# Nanobody variants against an Aquimarina response regulator

The target was a response regulator from Aquimarina, possibly a single domain of it.

Target sequence: MKTIRRILLVDDSEATIFFNKIILSKTGYADEILVAKNGLEALEIIKSGIIPEIIFLDINMPVMNGWKFLSEFQKLENVFRKTNIFLMLGSVLAAEDRAIADAIPEIKGFKGKMLSRVVMDTIMMEYFNEELTLI

Starting nanobody (VHH), numbered sequentially along the chain: QVQLVESGGGVVQPGRSLRLSCAASGFTLSDFNLGWYRQAPGKQRELVASIFTKTGNTNYADSVKGRFTISRDNSKNTMYLQMNSLKPEDTAVYYCATFDFTDSGILRYWGQGTQVTVSS

Backbone model:
Amino acid sequence: MKTIRRILLVDDSEATIFFNKIILSKTGYADEILVAKNGLEALEIIKSGIIPEIIFLDINMPVMNGWKFLSEFQKLENVFRKTNIFLMLGSVLAAEDRAIADAIPEIKGFKGKMLSRVVMDTIMMEYFNEELTLI
Amino acid sequence: QVQLVESGGGVVQPGRSLRLSCAASGFTLSDFNLGWYRQAPGKQRELVASIFTKTGNTNYADSVKGRFTISRDNSKNTMYLQMNSLKPEDTAVYYCATFDFTDSGILRYWGQGTQVTVSS
Repeated sequence: MKTIRRILLVDDSEATIFFNKIILSKTGYADEILVAKNGLEALEIIKSGIIPEIIFLDINMPVMNGWKFLSEFQKLENVFRKTNIFLMLGSVLAAEDRAIADAIPEIKGFKGKMLSRVVMDTIMMEYFNEELTLI
Repeated sequence: QVQLVESGGGVVQPGRSLRLSCAASGFTLSDFNLGWYRQAPGKQRELVASIFTKTGNTNYADSVKGRFTISRDNSKNTMYLQMNSLKPEDTAVYYCATFDFTDSGILRYWGQGTQVTVSS
């Protein structure tokens, strides 16, 4: 079974964090599940040298929202940006905002705010499973 | 007064080139992220090319990659879209825009647009 070291959940909702931590723990894909309650906390974690393999990033948060986090994240040196970001959306992004997100290379996809086993299996298969590389 | 003014549009044959210009007045263009959008009749507006000001990274829609080049000249406060190997599918109104990440979301300021028509 392929596992990764760290997943970072960035969301201001205690209920969403609680639910998603339970799902992630049950899948067993990650050794450590980190939490940030806003973009500033997430940015501080990354600046400290802790580079998670996956960031699940909510957009609407107090203190520093997800867009402001991405703006500051893009200023970091490349070694700090070696991660896979999934935007966690409650509703469909406006077309203009989606196009901007598509232009950010570290954003690998868009997911609903609530994770599931199926969602995690898909992410792990697509981005972290060398057995699916068909040559 | 704050303005973005596109120019350089027109009617051209397939395979030819055009260079669009977007002159900014009343503000400094290099303080903002930059984009070129287009809107064909009956379709939604789409981002064609962008520059992220802080990194200098450029990005292109798949449909124009390798044919179009976004650039800017800070001394003229102007951005450009070089459009090579034009196809009928490139026919649209082209808009320049700035965008910025704010506490209220992504904020944009639009030009008025310039028509590009590619026809045989």

All structures and effects on binding were computed rather than measured, and may be mistaken.

## Round 1

Glutamine in place of Thr102 was predicted to be damaging. This CDR3 threonine had hydrogen-bonded through its backbone to the target's Asn65. Glutamine offers the same backbone groups, so that contact did not explain the result, and the variant could not be placed reliably. The starting nanobody remained the working design.

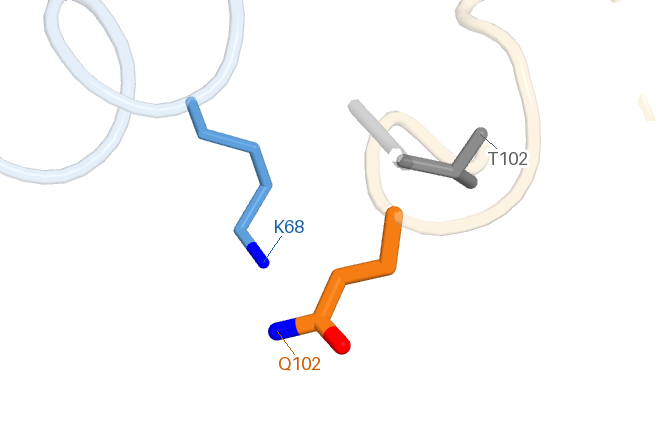
Glutamine (orange) in place of Thr102 (gray), overlaid on the earlier pose, with the target's Lys68 in blue. Each close-up shows one of several predicted models, with close polar atoms joined by dashes; the text goes by what most predictions agree on, which may be fewer bonds.

## Round 2

Methionine in place of Phe52, tyrosine in place of Phe101 and phenylalanine in place of Ile106 were together predicted to be severely damaging. In CDR2, Phe52 had rested against the target's Gln74, Ala103 and Ile104. In CDR3, Phe101 and Ile106 had shared the target's Trp67 and Ile100. No dependable complex emerged, perhaps because so much of the hydrophobic surface changed shape at once.

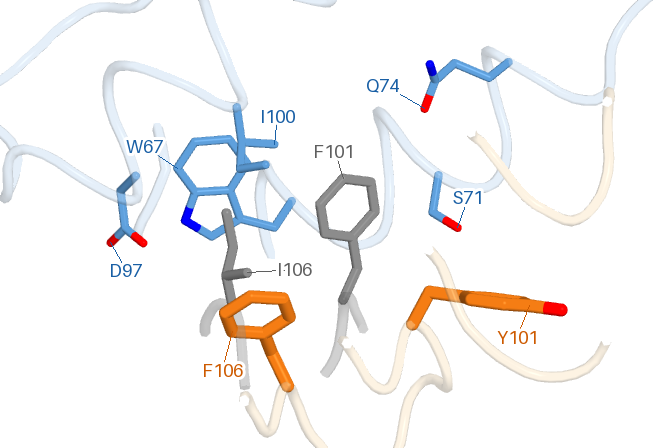
Tyrosine in place of Phe101 and phenylalanine in place of Ile106, overlaid on the earlier pose near target residues Trp67 and Ile100.

## Round 3

Alanine in place of Lys54 was predicted to be highly advantageous. The CDR2 lysine had lain against the target's Lys75, bringing positive charges close together. Alanine kept contact with Lys75 and also met the target's Gln74, so it probably relieved repulsion while letting the loop sit against this helix. The mutation entered the working design.

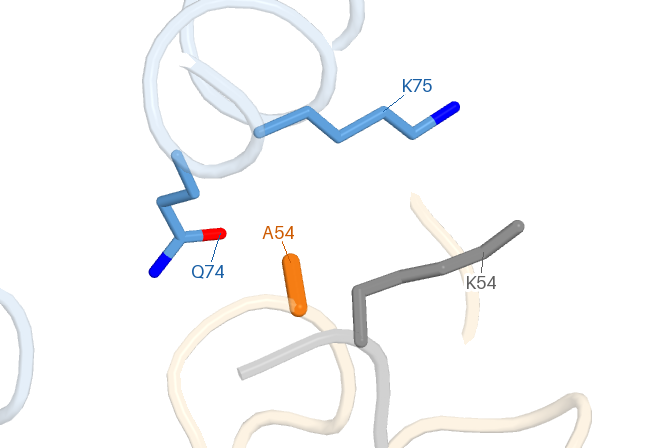
Alanine in place of Lys54, beside the target's Gln74 and Lys75.

## Round 4

With glutamate in place of Thr55, the effect was predicted to be strongly damaging. The CDR2 threonine had leaned on the target's Gln74, whereas glutamate found no lasting partner. A compact contact appeared to have been traded for a flexible, charged side chain that gave nothing back.

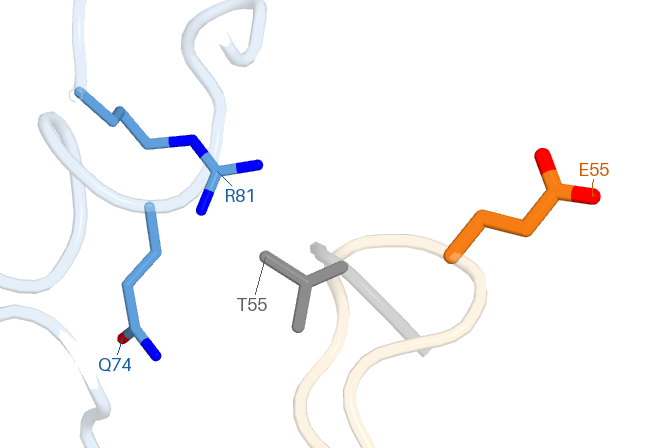
Glutamate in place of Thr55, with the target's Gln74 and Arg81.

## Round 5

This round combined tyrosine in place of Phe52, valine in place of Asn57 and leucine in place of Ile106, and was predicted to be severely damaging. Phe52 had covered the target's Gln74, Ile100, Ala103 and Ile104, while its CDR2 neighbour Asn57 only grazed the target's Pro105. Ile106 had fitted against the target's Trp67, Asp97 and Ile100. An added hydroxyl or a shifted branch could have disturbed this packing, but the variant's position was uncertain and no mutation could be singled out.

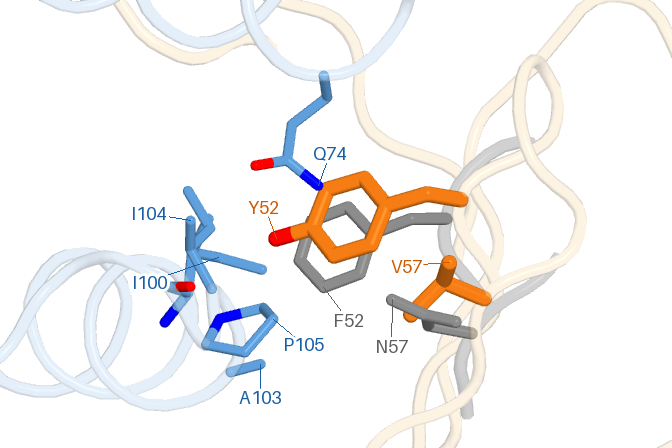
Tyrosine in place of Phe52 and valine in place of Asn57, near target residues Gln74, Ile104 and Pro105.

## Round 6

Threonine in place of Asn57, leucine in place of Phe101 and lysine in place of Arg108 were jointly predicted to be highly damaging. Asn57 had made little contact, but Phe101 had met the target's Trp67, Ser71 and Ile100. Arg108, in CDR3, had hydrogen-bonded to the backbone of the target's Glu96 and formed a salt bridge with its Asp97. The variant gave no trustworthy arrangement from which to separate the effects.

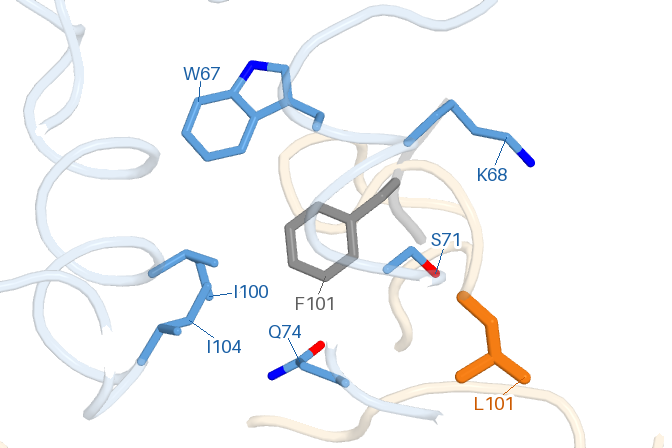
Leucine in place of Phe101, superimposed on the earlier pose near target residues Trp67, Ser71 and Ile100.

## Round 7

A variant with tyrosine in place of Phe99, glutamate in place of Asp103 and isoleucine in place of Gly105 was predicted to be severely damaging. Within CDR3, Phe99 had contacted the target's Ile100, the backbone of Asp103 had bonded to the target's Asn65, and Gly105 had brushed the target's Asn65 and Trp67. Each replacement was larger, so crowding was plausible, although the new contacts could not be established.

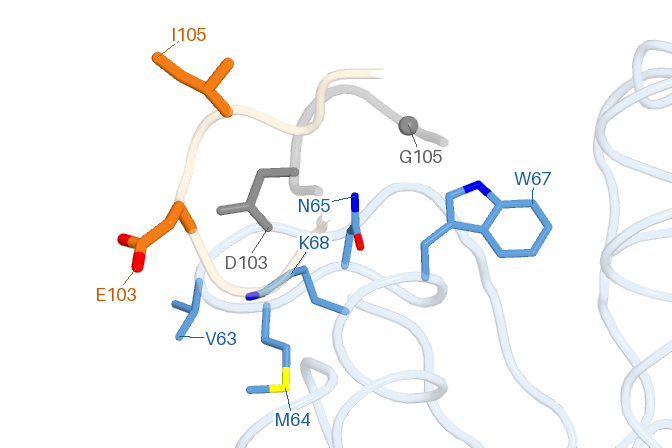
Glutamate in place of Asp103 and isoleucine in place of Gly105, overlaid on the earlier pose near target residues Asn65, Trp67 and Lys68.

## Round 8

On its own, leucine in place of Gly105 was predicted to be strongly damaging. Glycine had only skimmed the target's Asn65 and Trp67, yet with leucine the nanobody had no well-defined placement. The loop may have needed glycine's backbone freedom, or lacked room for a bulky side chain. Either reason could also have applied to isoleucine in round 7.

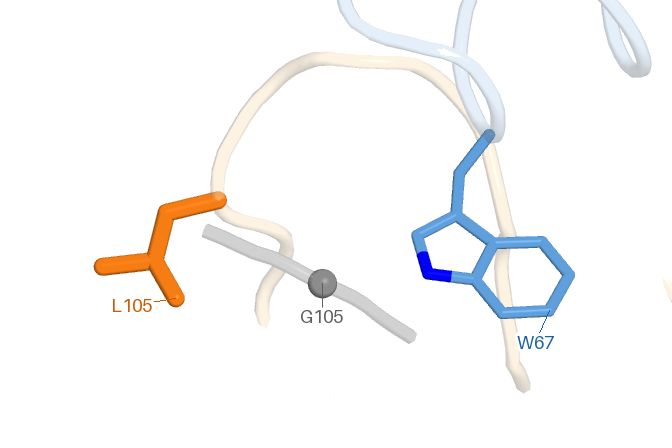
Leucine in place of Gly105, laid over the earlier pose beside the target's Trp67.

## Round 9

Tyrosine in place of Ile106 was predicted to be highly damaging. Isoleucine had nestled against the target's Trp67, Asp97 and Ile100, and no reliable complex was obtained with tyrosine. The space probably suited a compact aliphatic group better than a ring, consistent with the phenylalanine-containing variant of round 2.

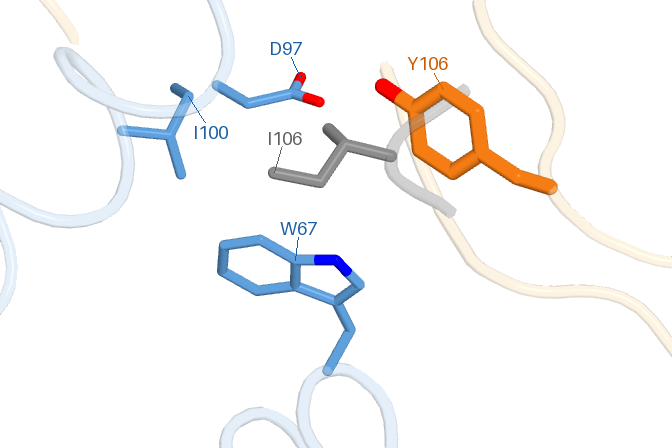
Tyrosine in place of Ile106, superimposed on the earlier pose with the target's Trp67, Asp97 and Ile100.

## Round 10

As a single mutation, lysine in place of Arg108 was predicted to be damaging. Lysine preserved the salt bridge to the target's Asp97 but lost both the packing against the target's Glu96 and the hydrogen bond to its backbone. Elsewhere, the nanobody's Asp103 gained contact with the target's Lys68, while Phe52 parted from the target's Gln74. Positive charge alone seemed unable to replace arginine's broad, hydrogen-bonding guanidinium group.

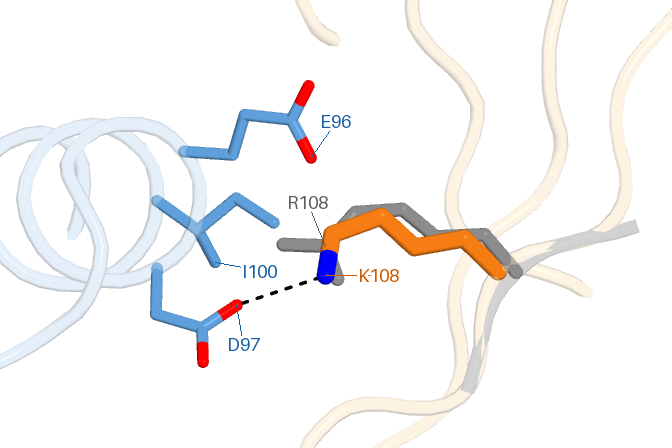
Lysine in place of Arg108, with the target's Glu96, Asp97 and Ile100.

## Round 11

Tyrosine in place of Arg108 was predicted to be tolerated, with essentially no change. The salt bridge disappeared, but tyrosine lay against the target's Glu96 and hydrogen-bonded to the backbones of Glu96 and Asp97, as well as to the Asp97 side chain. The nanobody's Ala54 lost contact with the target's Gln74. Engaging both acidic residues thus appeared to matter more than carrying a charge. The working design kept arginine.

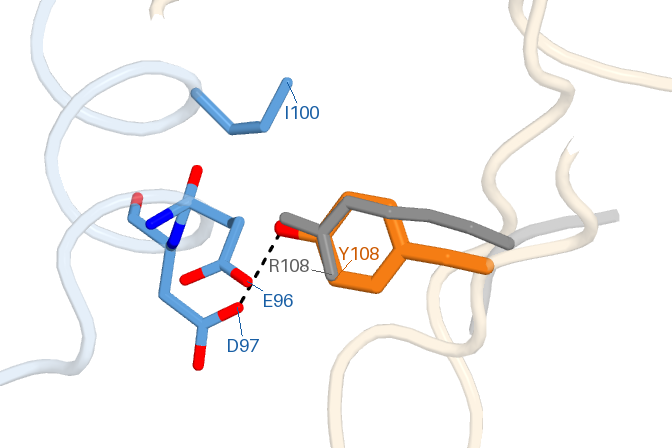
Tyrosine in place of Arg108, with the target's Glu96, Asp97 and Ile100.

## Round 12

Putting tryptophan in place of Asp103 was predicted to be damaging. The backbone hydrogen bond to the target's Asn65 survived, and the new residue spread over the target's loop at Val63, Met64 and Asn65. In CDR2, however, Thr55 lost contact with the target's Gln74. The bulky ring may have gained local packing at the expense of the overall fit.

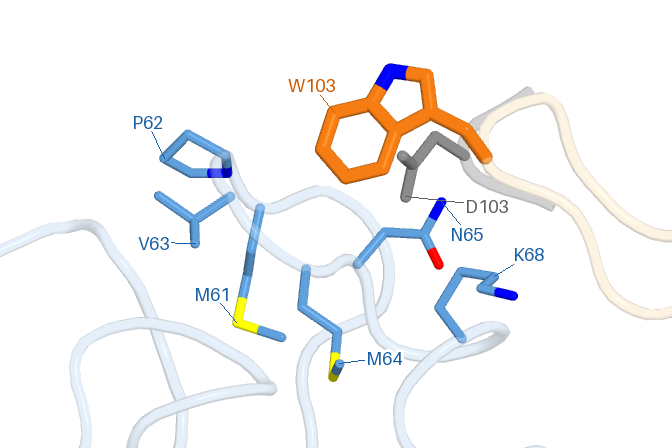
Tryptophan in place of Asp103, near target residues Val63, Met64, Asn65 and Lys68.

## Round 13

Glutamate in place of Asp103 was predicted to be advantageous. It retained the hydrogen bond from its own backbone to the target's Asn65, added one to the backbone of Asn65, and settled against the target's Lys68. The extra reach probably helped in this setting, and an acidic group suited the nearby lysine. The working design now carried Ala54 and Glu103.

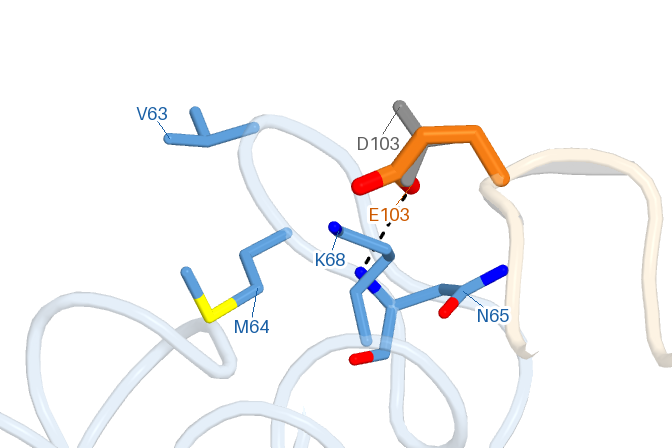
Glutamate in place of Asp103, near target residues Asn65 and Lys68.

## Round 14

Leucine in place of Asn59, lysine in place of Glu103 and lysine in place of Arg108 were predicted to be severely damaging as a set. Asn59, in CDR2, had touched the target's Ala103, and the nanobody's Glu103 had adjoined the target's Lys68, where another lysine might be repelled. Lysine at position 108 had already been unfavorable alone, when it lost the target's Glu96. With the variant's placement unresolved, each mutation's share remained unknown.

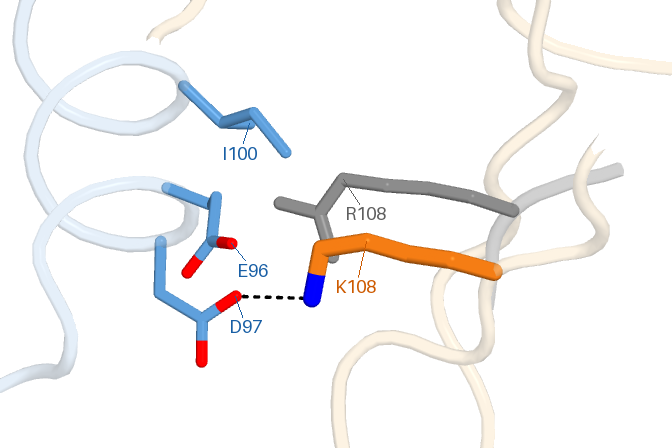
Lysine in place of Arg108, shown beside target residues Glu96, Asp97 and Ile100.

## Round 15

The combination of tryptophan in place of Thr55, alanine in place of Phe99 and asparagine in place of Phe101 was predicted to be strongly damaging. Both phenylalanines had pressed against the target's Ile100, with Phe101 also reaching its Trp67 and Ser71. The variant had no convincing fit. Stripping this hydrophobic cover was a possible cause, as was adding bulk where Thr55 had met the target's Gln74.

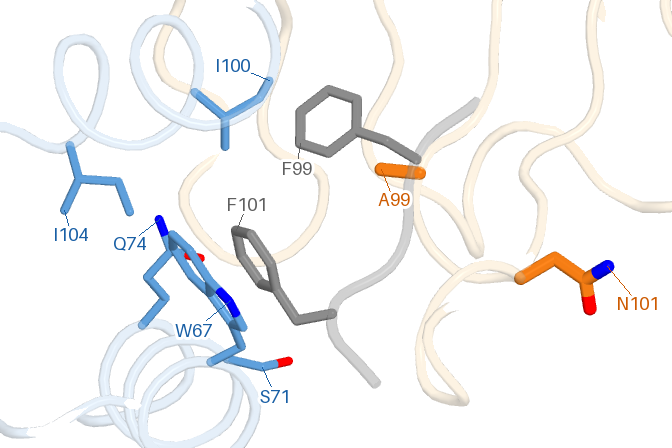
Asparagine in place of Phe101 and alanine in place of Phe99, overlaid on the earlier pose near target residues Trp67, Ser71 and Ile100.

## Round 16

Isoleucine in place of Phe52 was predicted to be highly damaging. The ring had spanned the target's Gln74, Ile100, Ala103 and Ile104, whereas isoleucine made only glancing contact with Gln74. Hydrophobicity alone was apparently insufficient without phenylalanine's reach and flat face.

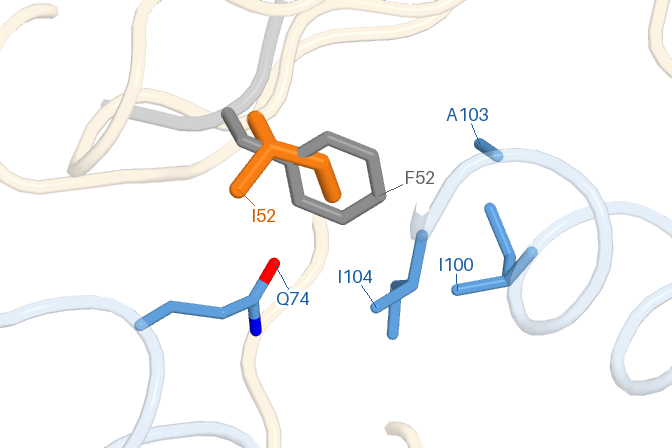
Isoleucine in place of Phe52, with the target's Gln74, Ile100, Ala103 and Ile104.

## Round 17

Leucine in place of Phe101, aspartate in place of Glu103 and glutamate in place of Ser104 were together predicted to be advantageous. Leucine stayed against the target's Trp67 but gave up its Ser71 and Ile100. The restored aspartate kept glutamate's hydrogen bonds and its contact with the target's Lys68, and also lay against the target's Asn65. Glu104, like the serine before it, scarcely reached Asn65, and the framework's Arg45 lost a salt bridge to the target's Glu96.

These contacts did not readily explain the gain, and no single mutation could be credited. All three were carried into the working design.

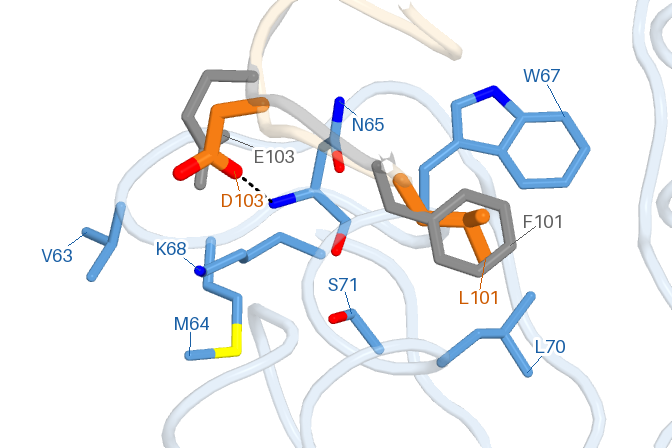
Leucine in place of Phe101 and aspartate in place of Glu103, near target residues Asn65, Trp67, Lys68 and Ser71.

## The final design

The round 17 variant was the best overall and was predicted to be highly advantageous relative to the start. It carried alanine in place of Lys54, leucine in place of Phe101 and glutamate in place of Ser104.

Final sequence: QVQLVESGGGVVQPGRSLRLSCAASGFTLSDFNLGWYRQAPGKQRELVASIFTATGNTNYADSVKGRFTISRDNSKNTMYLQMNSLKPEDTAVYYCATFDLTDEGILRYWGQGTQVTVSS

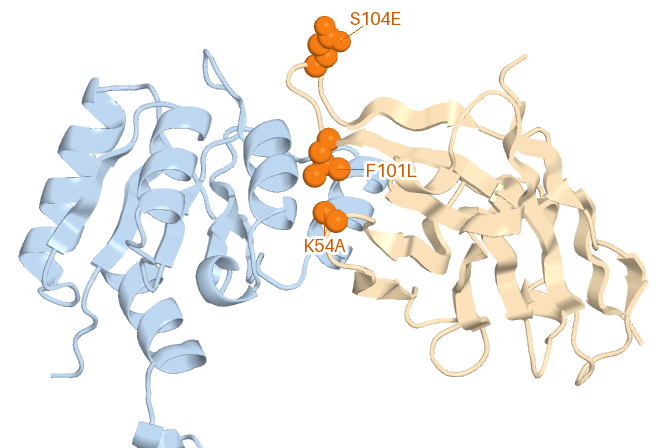
The final complex, with the target in pale blue, the nanobody in pale orange and the side chains that differ from the start as orange spheres.

## What the target wanted from a binder

The predictions favored closely fitted hydrophobic side chains over the target's Trp67, Ile100, Ala103 and Ile104. The nanobody supplied an aromatic ring at Phe52, a compact branched residue at Ile106, and Phe99 alongside. Position 101 accommodated phenylalanine or, in the final loop, leucine. The framework's Leu47 extended this surface to the target's Ala99.

Around that centre, the predictions favored small, uncharged residues at nanobody positions 54 and 55, facing the target's Gln74 and Lys75. In CDR3 they favored backbone hydrogen bonds from positions 102 and 103 to the target's Asn65, with threonine at 102, an acidic residue at 103 and glycine at 105. Position 108 did best with a side chain that engaged both Glu96 and Asp97 of the target, as arginine and tyrosine did.

The predictions argued against a positive charge beside the target's Lys75 and, in the nanobody, against isoleucine at 52, glutamate at 55, glutamine at 102, tryptophan at 103, bulk at 105, an aromatic ring at 106 and lysine at 108.